# A nanobody against an Amycolatopsis STAS domain-containing protein

Target sequence: MSTTTEPHDRGSRPAEFEAAGEVVRVRAPGDHLDARTAGQLVAPVAAAPPGATVVVDLSAVTHLSLEAAGTLMTLTRHCQAEGRTLRVAASDSARRKLALLGLDAVLPLQPPD

Starting nanobody: QVQLQESGGGLVQAGGSLRLSCAASGNTSSIRYMGWYRQAPGKEREFVAGILGEFTYYADSVKGRFTISRDNAKNTVYLQMNSLKPEDTAVYYCAAAVTGNPDLYWGQGTQVTVSS

Backbone model:
Amino acid sequence: MSTTTEPHDRGSRPAEFEAAGEVVRVRAPGDHLDARTAGQLVAPVAAAPPGATVVVDLSAVTHLSLEAAGTLMTLTRHCQAEGRTLRVAASDSARRKLALLGLDAVLPLQPPD
Amino acid sequence: QVQLQESGGGLVQAGGSLRLSCAASGNTSSIRYMGWYRQAPGKEREFVAGILGEFTYYADSVKGRFTISRDNAKNTVYLQMNSLKPEDTAVYYCAAAVTGNPDLYWGQGTQVTVSS
């Protein structure tokens, strides 16, 4: 439903709103994402409940290989085929490398905070 | 290490077609990414089309008009450009990246001019 930034609310909101869906975060195992470590993301993403939003958290990643970028594309297509929403939270450095390859327009990157 | 040479640029009327080629030489077995970029006068170089592994993908401005393809036997990538517009006028560059490293090797560029 509606998104609000208000941290404080006097009593409960009267609205019967619920933003839909579970959110599952899958964090990269370190600050380097290469073929092997990107492969470690596959099972947790596949195991997410049907219909959940999966956030692949690359916020700590400072080095991203070409092979890792390919794995992110594969995960994106799998989630689309299954009706599962995928988002990618990328650090500034990871986002720049993805942009260099033209992938910032085709991967489901979350807006920077 | 890797050298890239573009060819196929030229002058064409709006609505026409051109096919660009990029031949790779040197340590070509390590190439995992090839792409096309363009730079119009006074503008930043921008991504046009790429091949990463088995994936091909395009900038929105060229989707449906341009096609990237690769001939692995010749270590060559192509950019088929159809329905050309004056806005496509630019120097077109081929780029490649090798195993693990996303930094790009660049070709010299080839001029494409689309007359209205």
């Amino acid at each position: 439903m509606s998104t609000t930034t208000e941290p404080h609310d006097r009593g409960s909101r009267p609205a019967e709103f619920e933003a839909a869906g579970e959110v599952v975060r899958v964090r990269a195992p370190g600050d380097h994402l290469d073929a092997r470590t990107a492969g470690q993301l596959v099972a947790p993403v596949a195991a997410a409940p049907p219909g959940a939003t999966v956030v692949v958290d690359l916020s700590a990643v400072t080095h991203l290989s070409l092979e890792a970028a390919g794995t992110l594309m594969t995960l994106t297509r799998h989630c689309q085929a299954e009706g599962r929403t995928l988002r990618v939270a990328a650090s500034d450095s990871a986002r720049r490398k993805l942009a260099l390859l033209g992938l910032d327009a085709v991967l489901p990157l979350q807006p920077p905070d | 290490q890797v050298q890239l040479q573009e060819s196929g640029g030229g002058l064409v009327q709006a609505g026409g077609s051109l096919r660009l080629s990029c031949a790779a030489s040197g340590n070509t077995s390590s190439i995992r990414y090839m792409g096309w970029y363009r730079q119009a006068p006074g503008k930043e170089r921008e991504f046009v089309a790429g091949i990463l592994g088995e994936f091909t993908y395009y900038a929105d401005s060229v989707k449906g008009r341009f096609t990237i393809s690769r001939d692995n036997a010749k270590n060559t990538v192509y950019l088929q450009m159809n329905s050309l517009k004056p806005e496509d006028t630019a120097v077109y560059y081929c780029a490649a990246a090798v195993t693990g490293n996303p930094d790009l090797y660049w070709g010299q560029g080839t001029q494409v001019t689309v007359s209205s």

The target was a STAS domain-containing protein from Amycolatopsis, and the site was a largely helical, hydrophobic surface. One side ran from target L66 to R77, the other from L100 to V106, with G102 in a loop. All structures and binding effects were computed rather than measured. Numbering is sequential along each chain and follows no antibody scheme.

At the start, binder R32, Y33, L52 and A97 gathered around target L66, while binder F55 lay against target M73, T74 and R77. The backbone of binder G100 made a hydrogen bond to target E67. On the other side, binder Y33, F47, Y57 and L104 covered target L100 to L103 and V106, with binder Y37 and Y57 hydrogen-bonded to the target backbone. Each step altered the incumbent, the best design so far.

## CDR3 beside target L66 and E67

The first step, T99P, came out ahead in the prediction and was carried forward. The threonine had only grazed target E67, and the proline brushed both L66 and E67, while binder Y33 lost its packing against target L66. Such light contacts explained little, although proline restricts the backbone and may have favored a suitable loop shape.

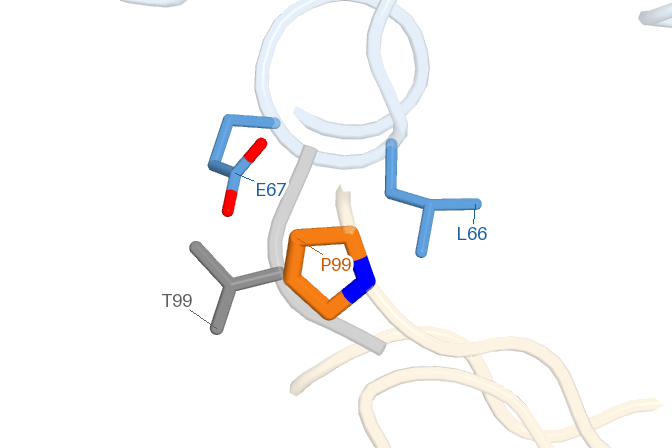
Binder T99P, with the old side chain gray, the new one orange and target L66 and E67 blue. Dashes in these pictures mark polar contacts in a single prediction; the description keeps to bonds found in a majority of the models.

P99M ranked worse, so the proline stayed. Methionine just reached target E67, and binder Y33 returned to target L66, much as with threonine. The longer, more flexible side chain found no firm contact of its own.

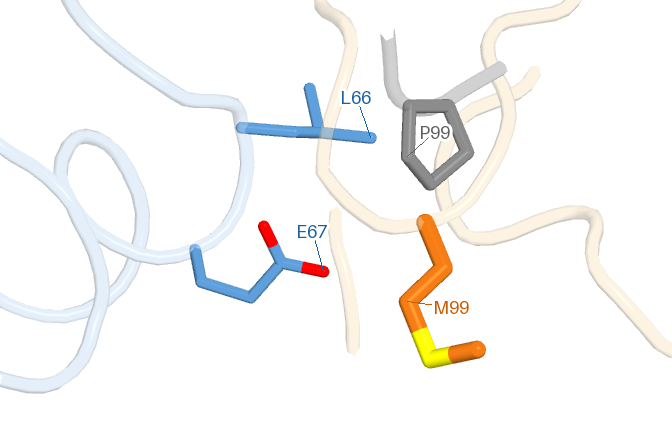
Binder P99M beside target L66 and E67.

## CDR2 and CDR3 around target L101 and L66

Y57N ranked far worse than the incumbent. The tyrosine had hydrogen-bonded to the backbone of target L101 and rested against G102, L103 and V106. With asparagine, the nanobody could not be placed reliably, plausibly because a small polar side chain was a poor substitute for a ring on that hydrophobic patch.

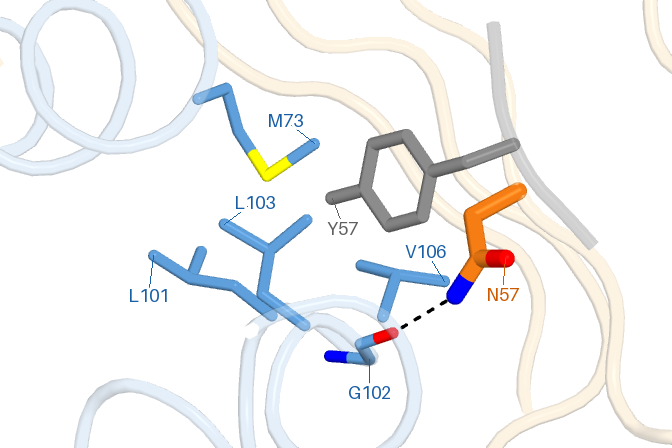
Binder Y57N with target M73, L101, G102, L103 and V106.

N101G, in CDR3, was predicted to stabilize the complex and joined T99P in the incumbent. Neither residue made a lasting contact with the target, so the interface offered no direct explanation. Glycine allows backbone angles that other residues disfavor, and it may have eased a turn in the loop.

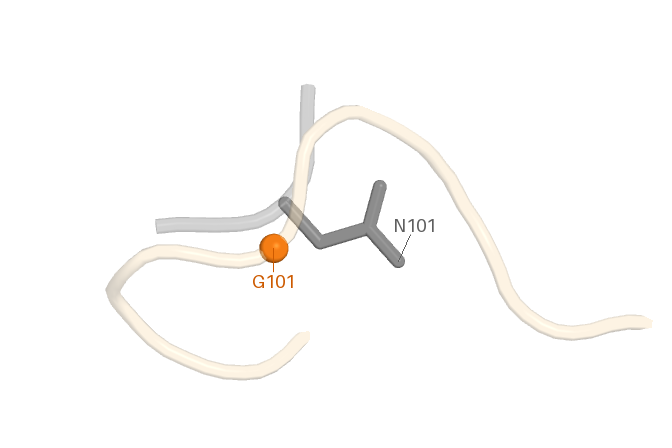
Binder N101G, with no target residue near enough to draw.

A97V came out behind in the prediction and was dropped. Valine packed against target L66, as alanine had, while binder L52 gained contact with target L66 and binder F55 with target G70. The added contacts did not account for the loss, but a branched side chain may have fitted less comfortably here than a methyl group.

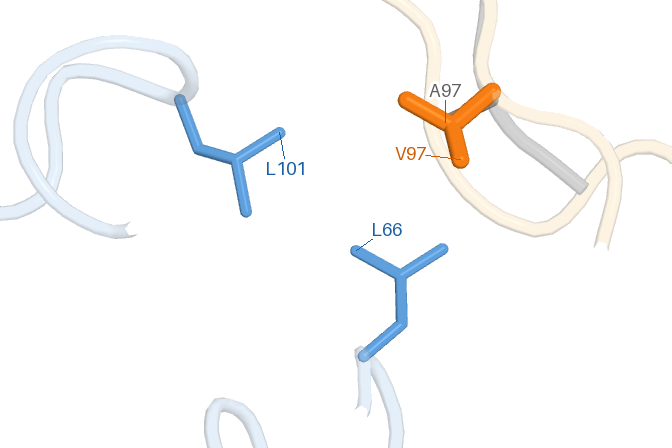
Binder A97V near target L66 and L101.

The next step combined Y57F with G101N and ranked far worse. The nanobody took a different pose, with F57 against target V42, T71, T74 and L75, and binder N101 skimming target A47. Phenylalanine lacks the hydroxyl needed for the hydrogen bond to target L101, which may have helped fix the original orientation. The step also undid the favorable glycine, however, so neither replacement could be blamed alone.

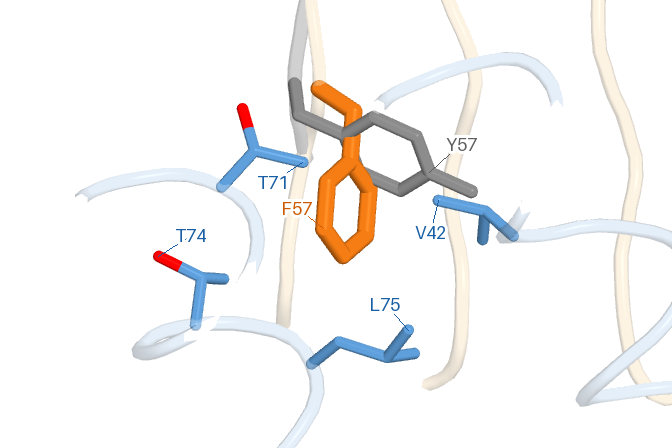
Y57F with target V42, T71, T74 and L75, the old binder laid onto the new pose.

## CDR2 over target A69 and G70

L52K ranked about level with the incumbent and was not adopted. Leucine had sat on target A69 and G70, whereas lysine, in a different pose, packed against target A46 and E82. It hydrogen-bonded to the A46 backbone and formed a salt bridge with E82, close to the like charge of target R84. The tie therefore gave no evidence that the original site accepted a charge.

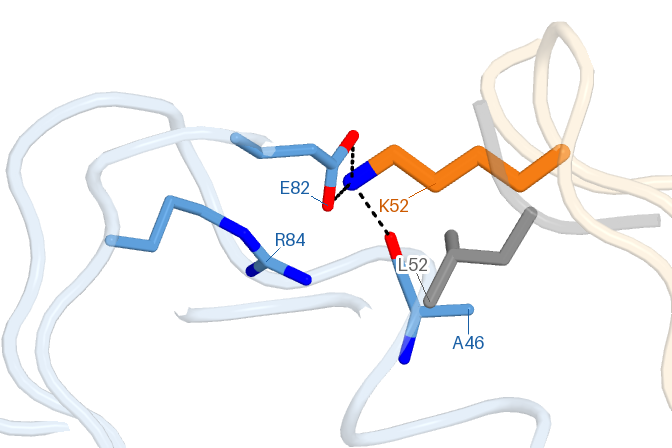
L52K with target A46, E82 and R84, the old binder superimposed on the new pose.

With L52T, the design fell far behind in the prediction. Leucine's packing on target A69 and G70 gave way to a complex too uncertain to interpret. Small residues like these leave a shallow patch on a helix, and threonine was probably too short and polar to cover it.

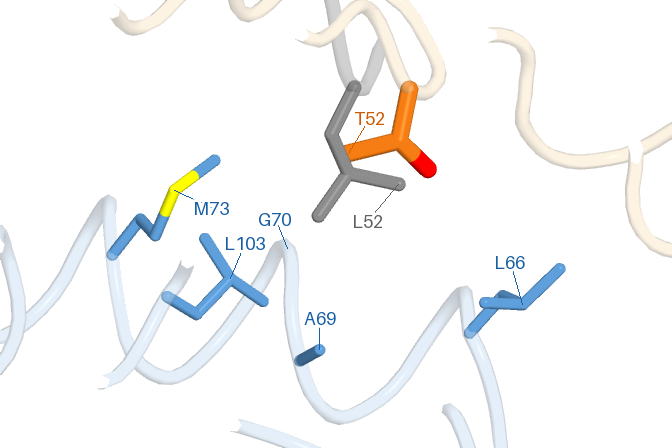
Binder L52T with target L66, A69, G70, M73 and L103.

## CDR2 against the target's G102 loop

Y57I was predicted to destabilize the complex severely. Isoleucine still packed against target G102, L103 and V106, but its side chain could not hydrogen-bond to the L101 backbone. A bond that binder Y33 made to that same target residue in the incumbent also disappeared. Hydrophobic contact alone was apparently insufficient.

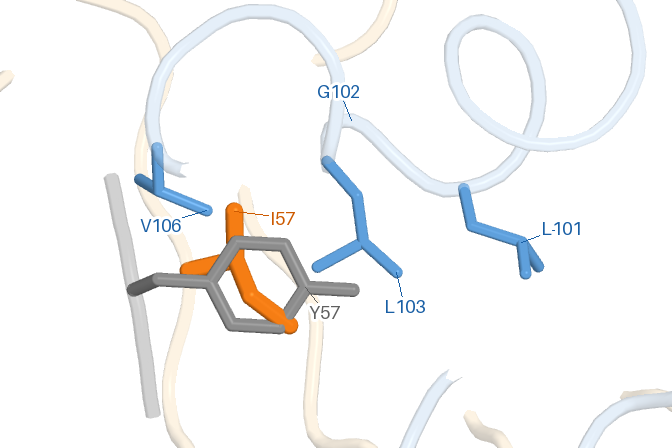
Binder Y57I against target L101, G102, L103 and V106.

Y57N, tried again with binder G101 now present, also ranked far worse. This time the model could be read: asparagine kept the hydrogen bond to target L101 but packed only against V106, and binder Y33 lost its bond. Taken with isoleucine, this suggested that the position needed both the polar anchor and broad packing.

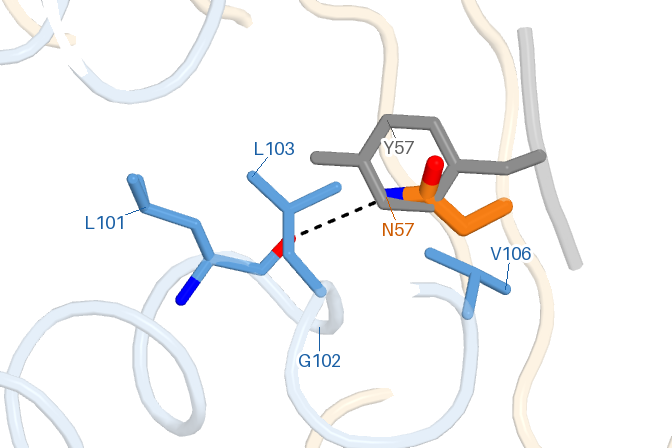
Binder Y57N against target L101, G102, L103 and V106.

Y57W ranked worse, though less drastically, and tyrosine remained. Tryptophan kept the backbone hydrogen bond and the old packing, and added packing on target M73 and L101. Around it, binder Y33 lost its hydrogen bond and gained contact with target L66, while binder L52 lost target A69. The larger ring seemed to supply suitable chemistry at the cost of disturbing its neighbors.

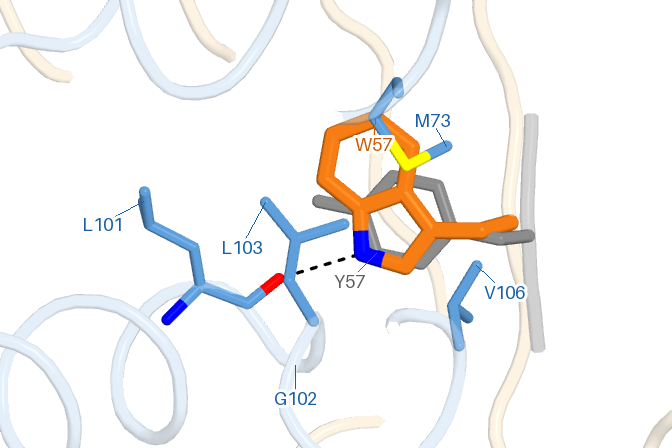
Binder Y57W among target M73, L101, G102, L103 and V106.

## The margins near target V106 and L66

Y58M left the ranking essentially unchanged and was not kept. This tyrosine had only brushed target V106, and methionine made no persistent contact. Although it was next in sequence to binder Y57, its ring appeared to contribute little.

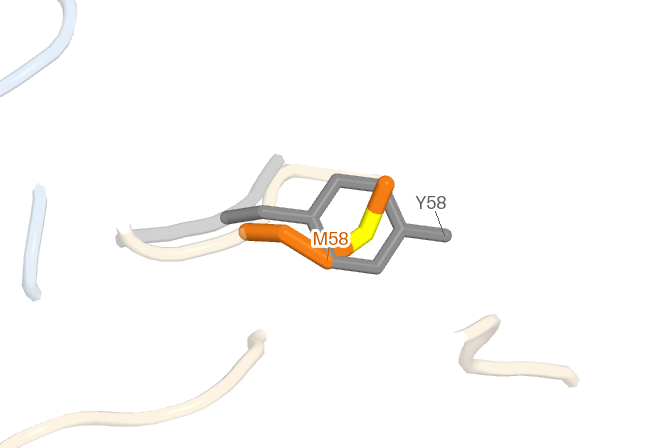
Binder Y58M, with no target residue within drawing distance.

V98I made no appreciable difference to the prediction, so valine stayed. Both side chains merely skimmed target L66. Binder Y33 lost its hydrogen bond to target L101 here too, without evident cost, which argued that this loss alone had not caused the penalties at position 57.

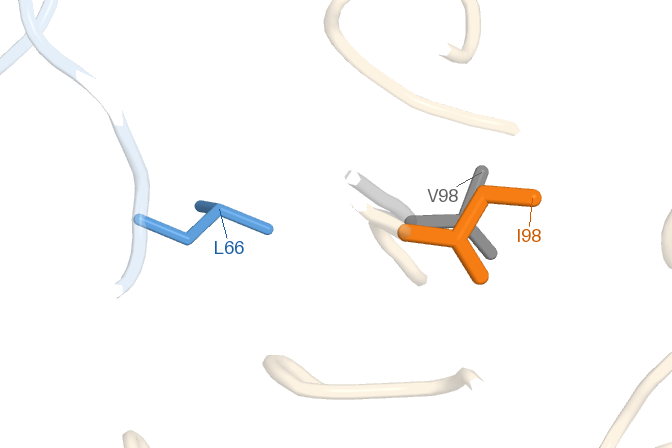
Binder V98I beside target L66.

## CDR contacts across the target's leucines

L52I ranked about the same, leaving the incumbent in place. Isoleucine kept the contact with target A69 and exchanged G70 for L103. It shares threonine's branching near the backbone, so the earlier threonine result more likely reflected size or polarity than branching.

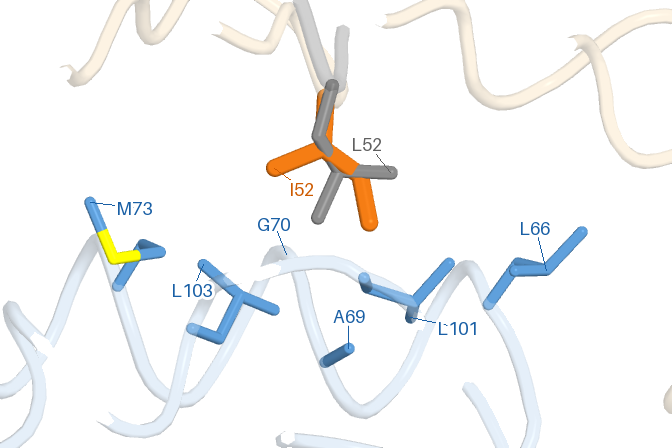
Binder L52I with target L66, A69, G70, M73, L101 and L103.

Together, P99L and L104M came out level in the prediction, and neither was carried forward. Leucine touched target L66 and E67 as lightly as proline had, and methionine took over the packing on target L100. Unless opposing effects cancelled, proline was not the only acceptable residue at 99, and position 104 tolerated another hydrophobic side chain.

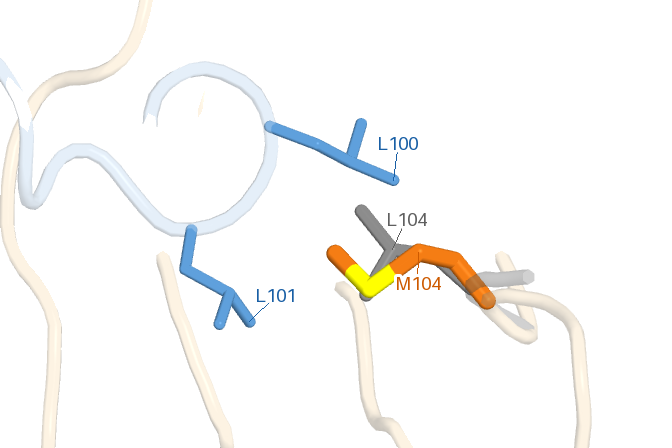
Binder L104M next to target L100 and L101.

Pairing Y33T with Y57G put the design far behind in the prediction. Both tyrosines had hydrogen-bonded to the backbone of target L101, with Y33 packing on that leucine and Y57 on target G102, L103 and V106. Without the two rings, no dependable binding mode emerged. Given the sensitivity of position 57, the step could not establish whether Y33 mattered separately.

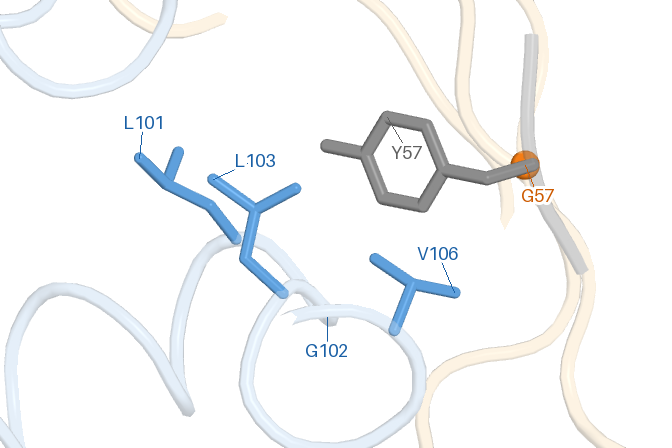
Y57G with target L101, G102, L103 and V106, the variant laid onto the earlier design's pose.

Y57R was predicted to destabilize the complex greatly. The nanobody's placement was too doubtful to show what replaced tyrosine's contacts. Arginine is long and can donate hydrogen bonds, but its charge and flexibility probably suited target L103 and V106 poorly.

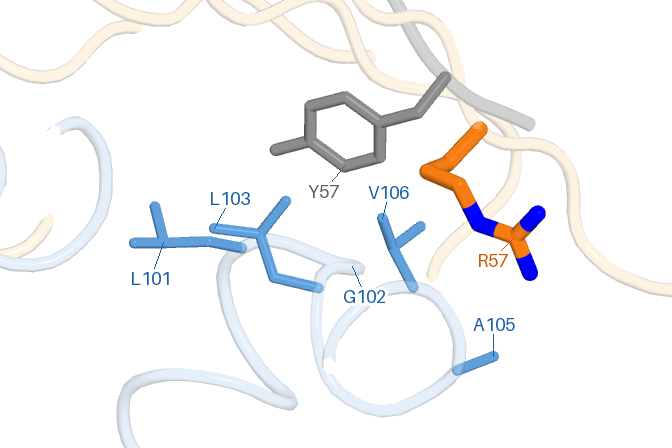
Binder Y57R with target L101, G102, L103, A105 and V106.

L52F and G100D together ranked better, and both entered the incumbent. Phenylalanine kept leucine's contacts with target A69 and G70 and extended to L66 and L103. Binder G100 had by then no stable target contact, and aspartate made none either. Elsewhere, binder D103 gained a salt bridge with target K97, and binder F55 lost target T74. Wider hydrophobic coverage or an indirect adjustment of CDR3 could have helped, but neither replacement was tested alone.

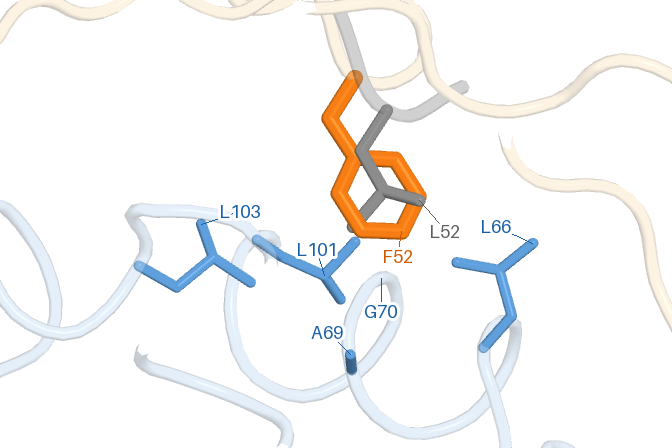
Binder L52F over target L66, A69, G70, L101 and L103.

On that background, Y57T ranked far worse and was discarded. Tyrosine had spanned target M73, G102, L103 and V106 while bonding to the L101 backbone, and threonine retained only V106. A hydroxyl on so short a side chain presumably could not reach the same partner.

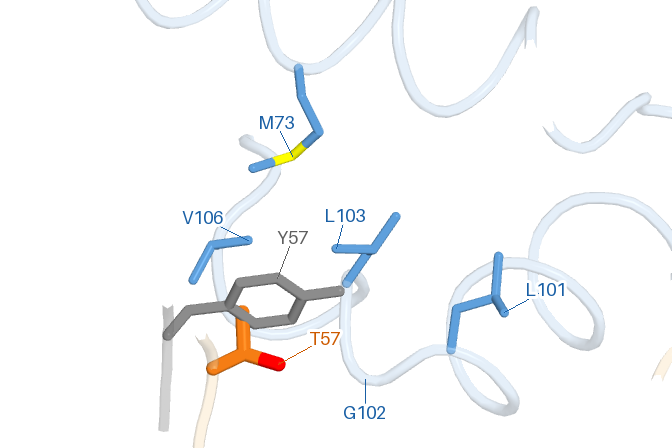
Binder Y57T with target M73, L101, G102, L103 and V106.

## The interface as a whole

The best design overall carried L52F, T99P, G100D and N101G. It ranked far better than the starting nanobody, and its interface was predicted with confidence.

Final nanobody: QVQLQESGGGLVQAGGSLRLSCAASGNTSSIRYMGWYRQAPGKEREFVAGIFGEFTYYADSVKGRFTISRDNAKNTVYLQMNSLKPEDTAVYYCAAAVPDGPDLYWGQGTQVTVSS

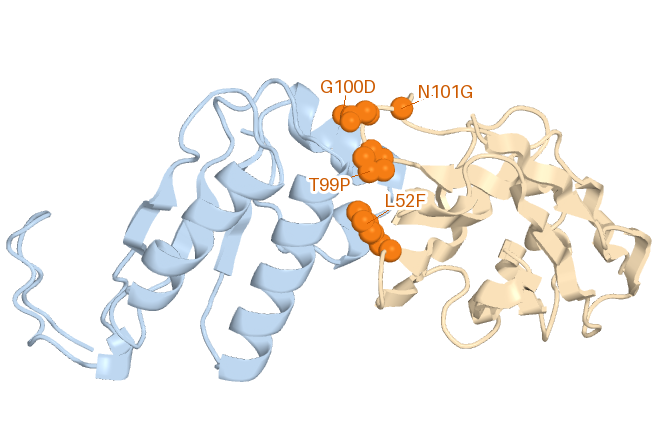
The final complex, with the target pale blue, the binder pale orange and side chains that differ from the start as orange spheres.

Above all, the predictions favored tyrosine at binder position 57, where it combined a hydrogen bond to the target L101 backbone with packing across M73, G102, L103 and V106. Smaller, aliphatic or charged replacements fared very poorly, and even tryptophan fell short. At binder position 52, the original pose favored a substantial hydrophobic side chain over target A69 and G70. Leucine and isoleucine were comparable, and phenylalanine did best in company with G100D, whereas threonine was heavily penalized and lysine changed the pose.

In CDR3, the predictions preferred alanine to valine at 97, proline to threonine or methionine at 99, and glycine to asparagine at 101, perhaps for reasons of fit and loop shape. The replacements at 58 and 98 mattered little.

The rest of the modelled interface was never probed by a single replacement. Binder R32 met target L66, binder F55 met target M73 and R77, and binder D103 paired with target K97. Binder Y33, F47 and L104 covered target L100 to G102, where binder Y37 bonded to the backbone. Overall, the predictions favored aromatic and hydrophobic coverage of this surface, with polar groups placed to reach the target's exposed backbone.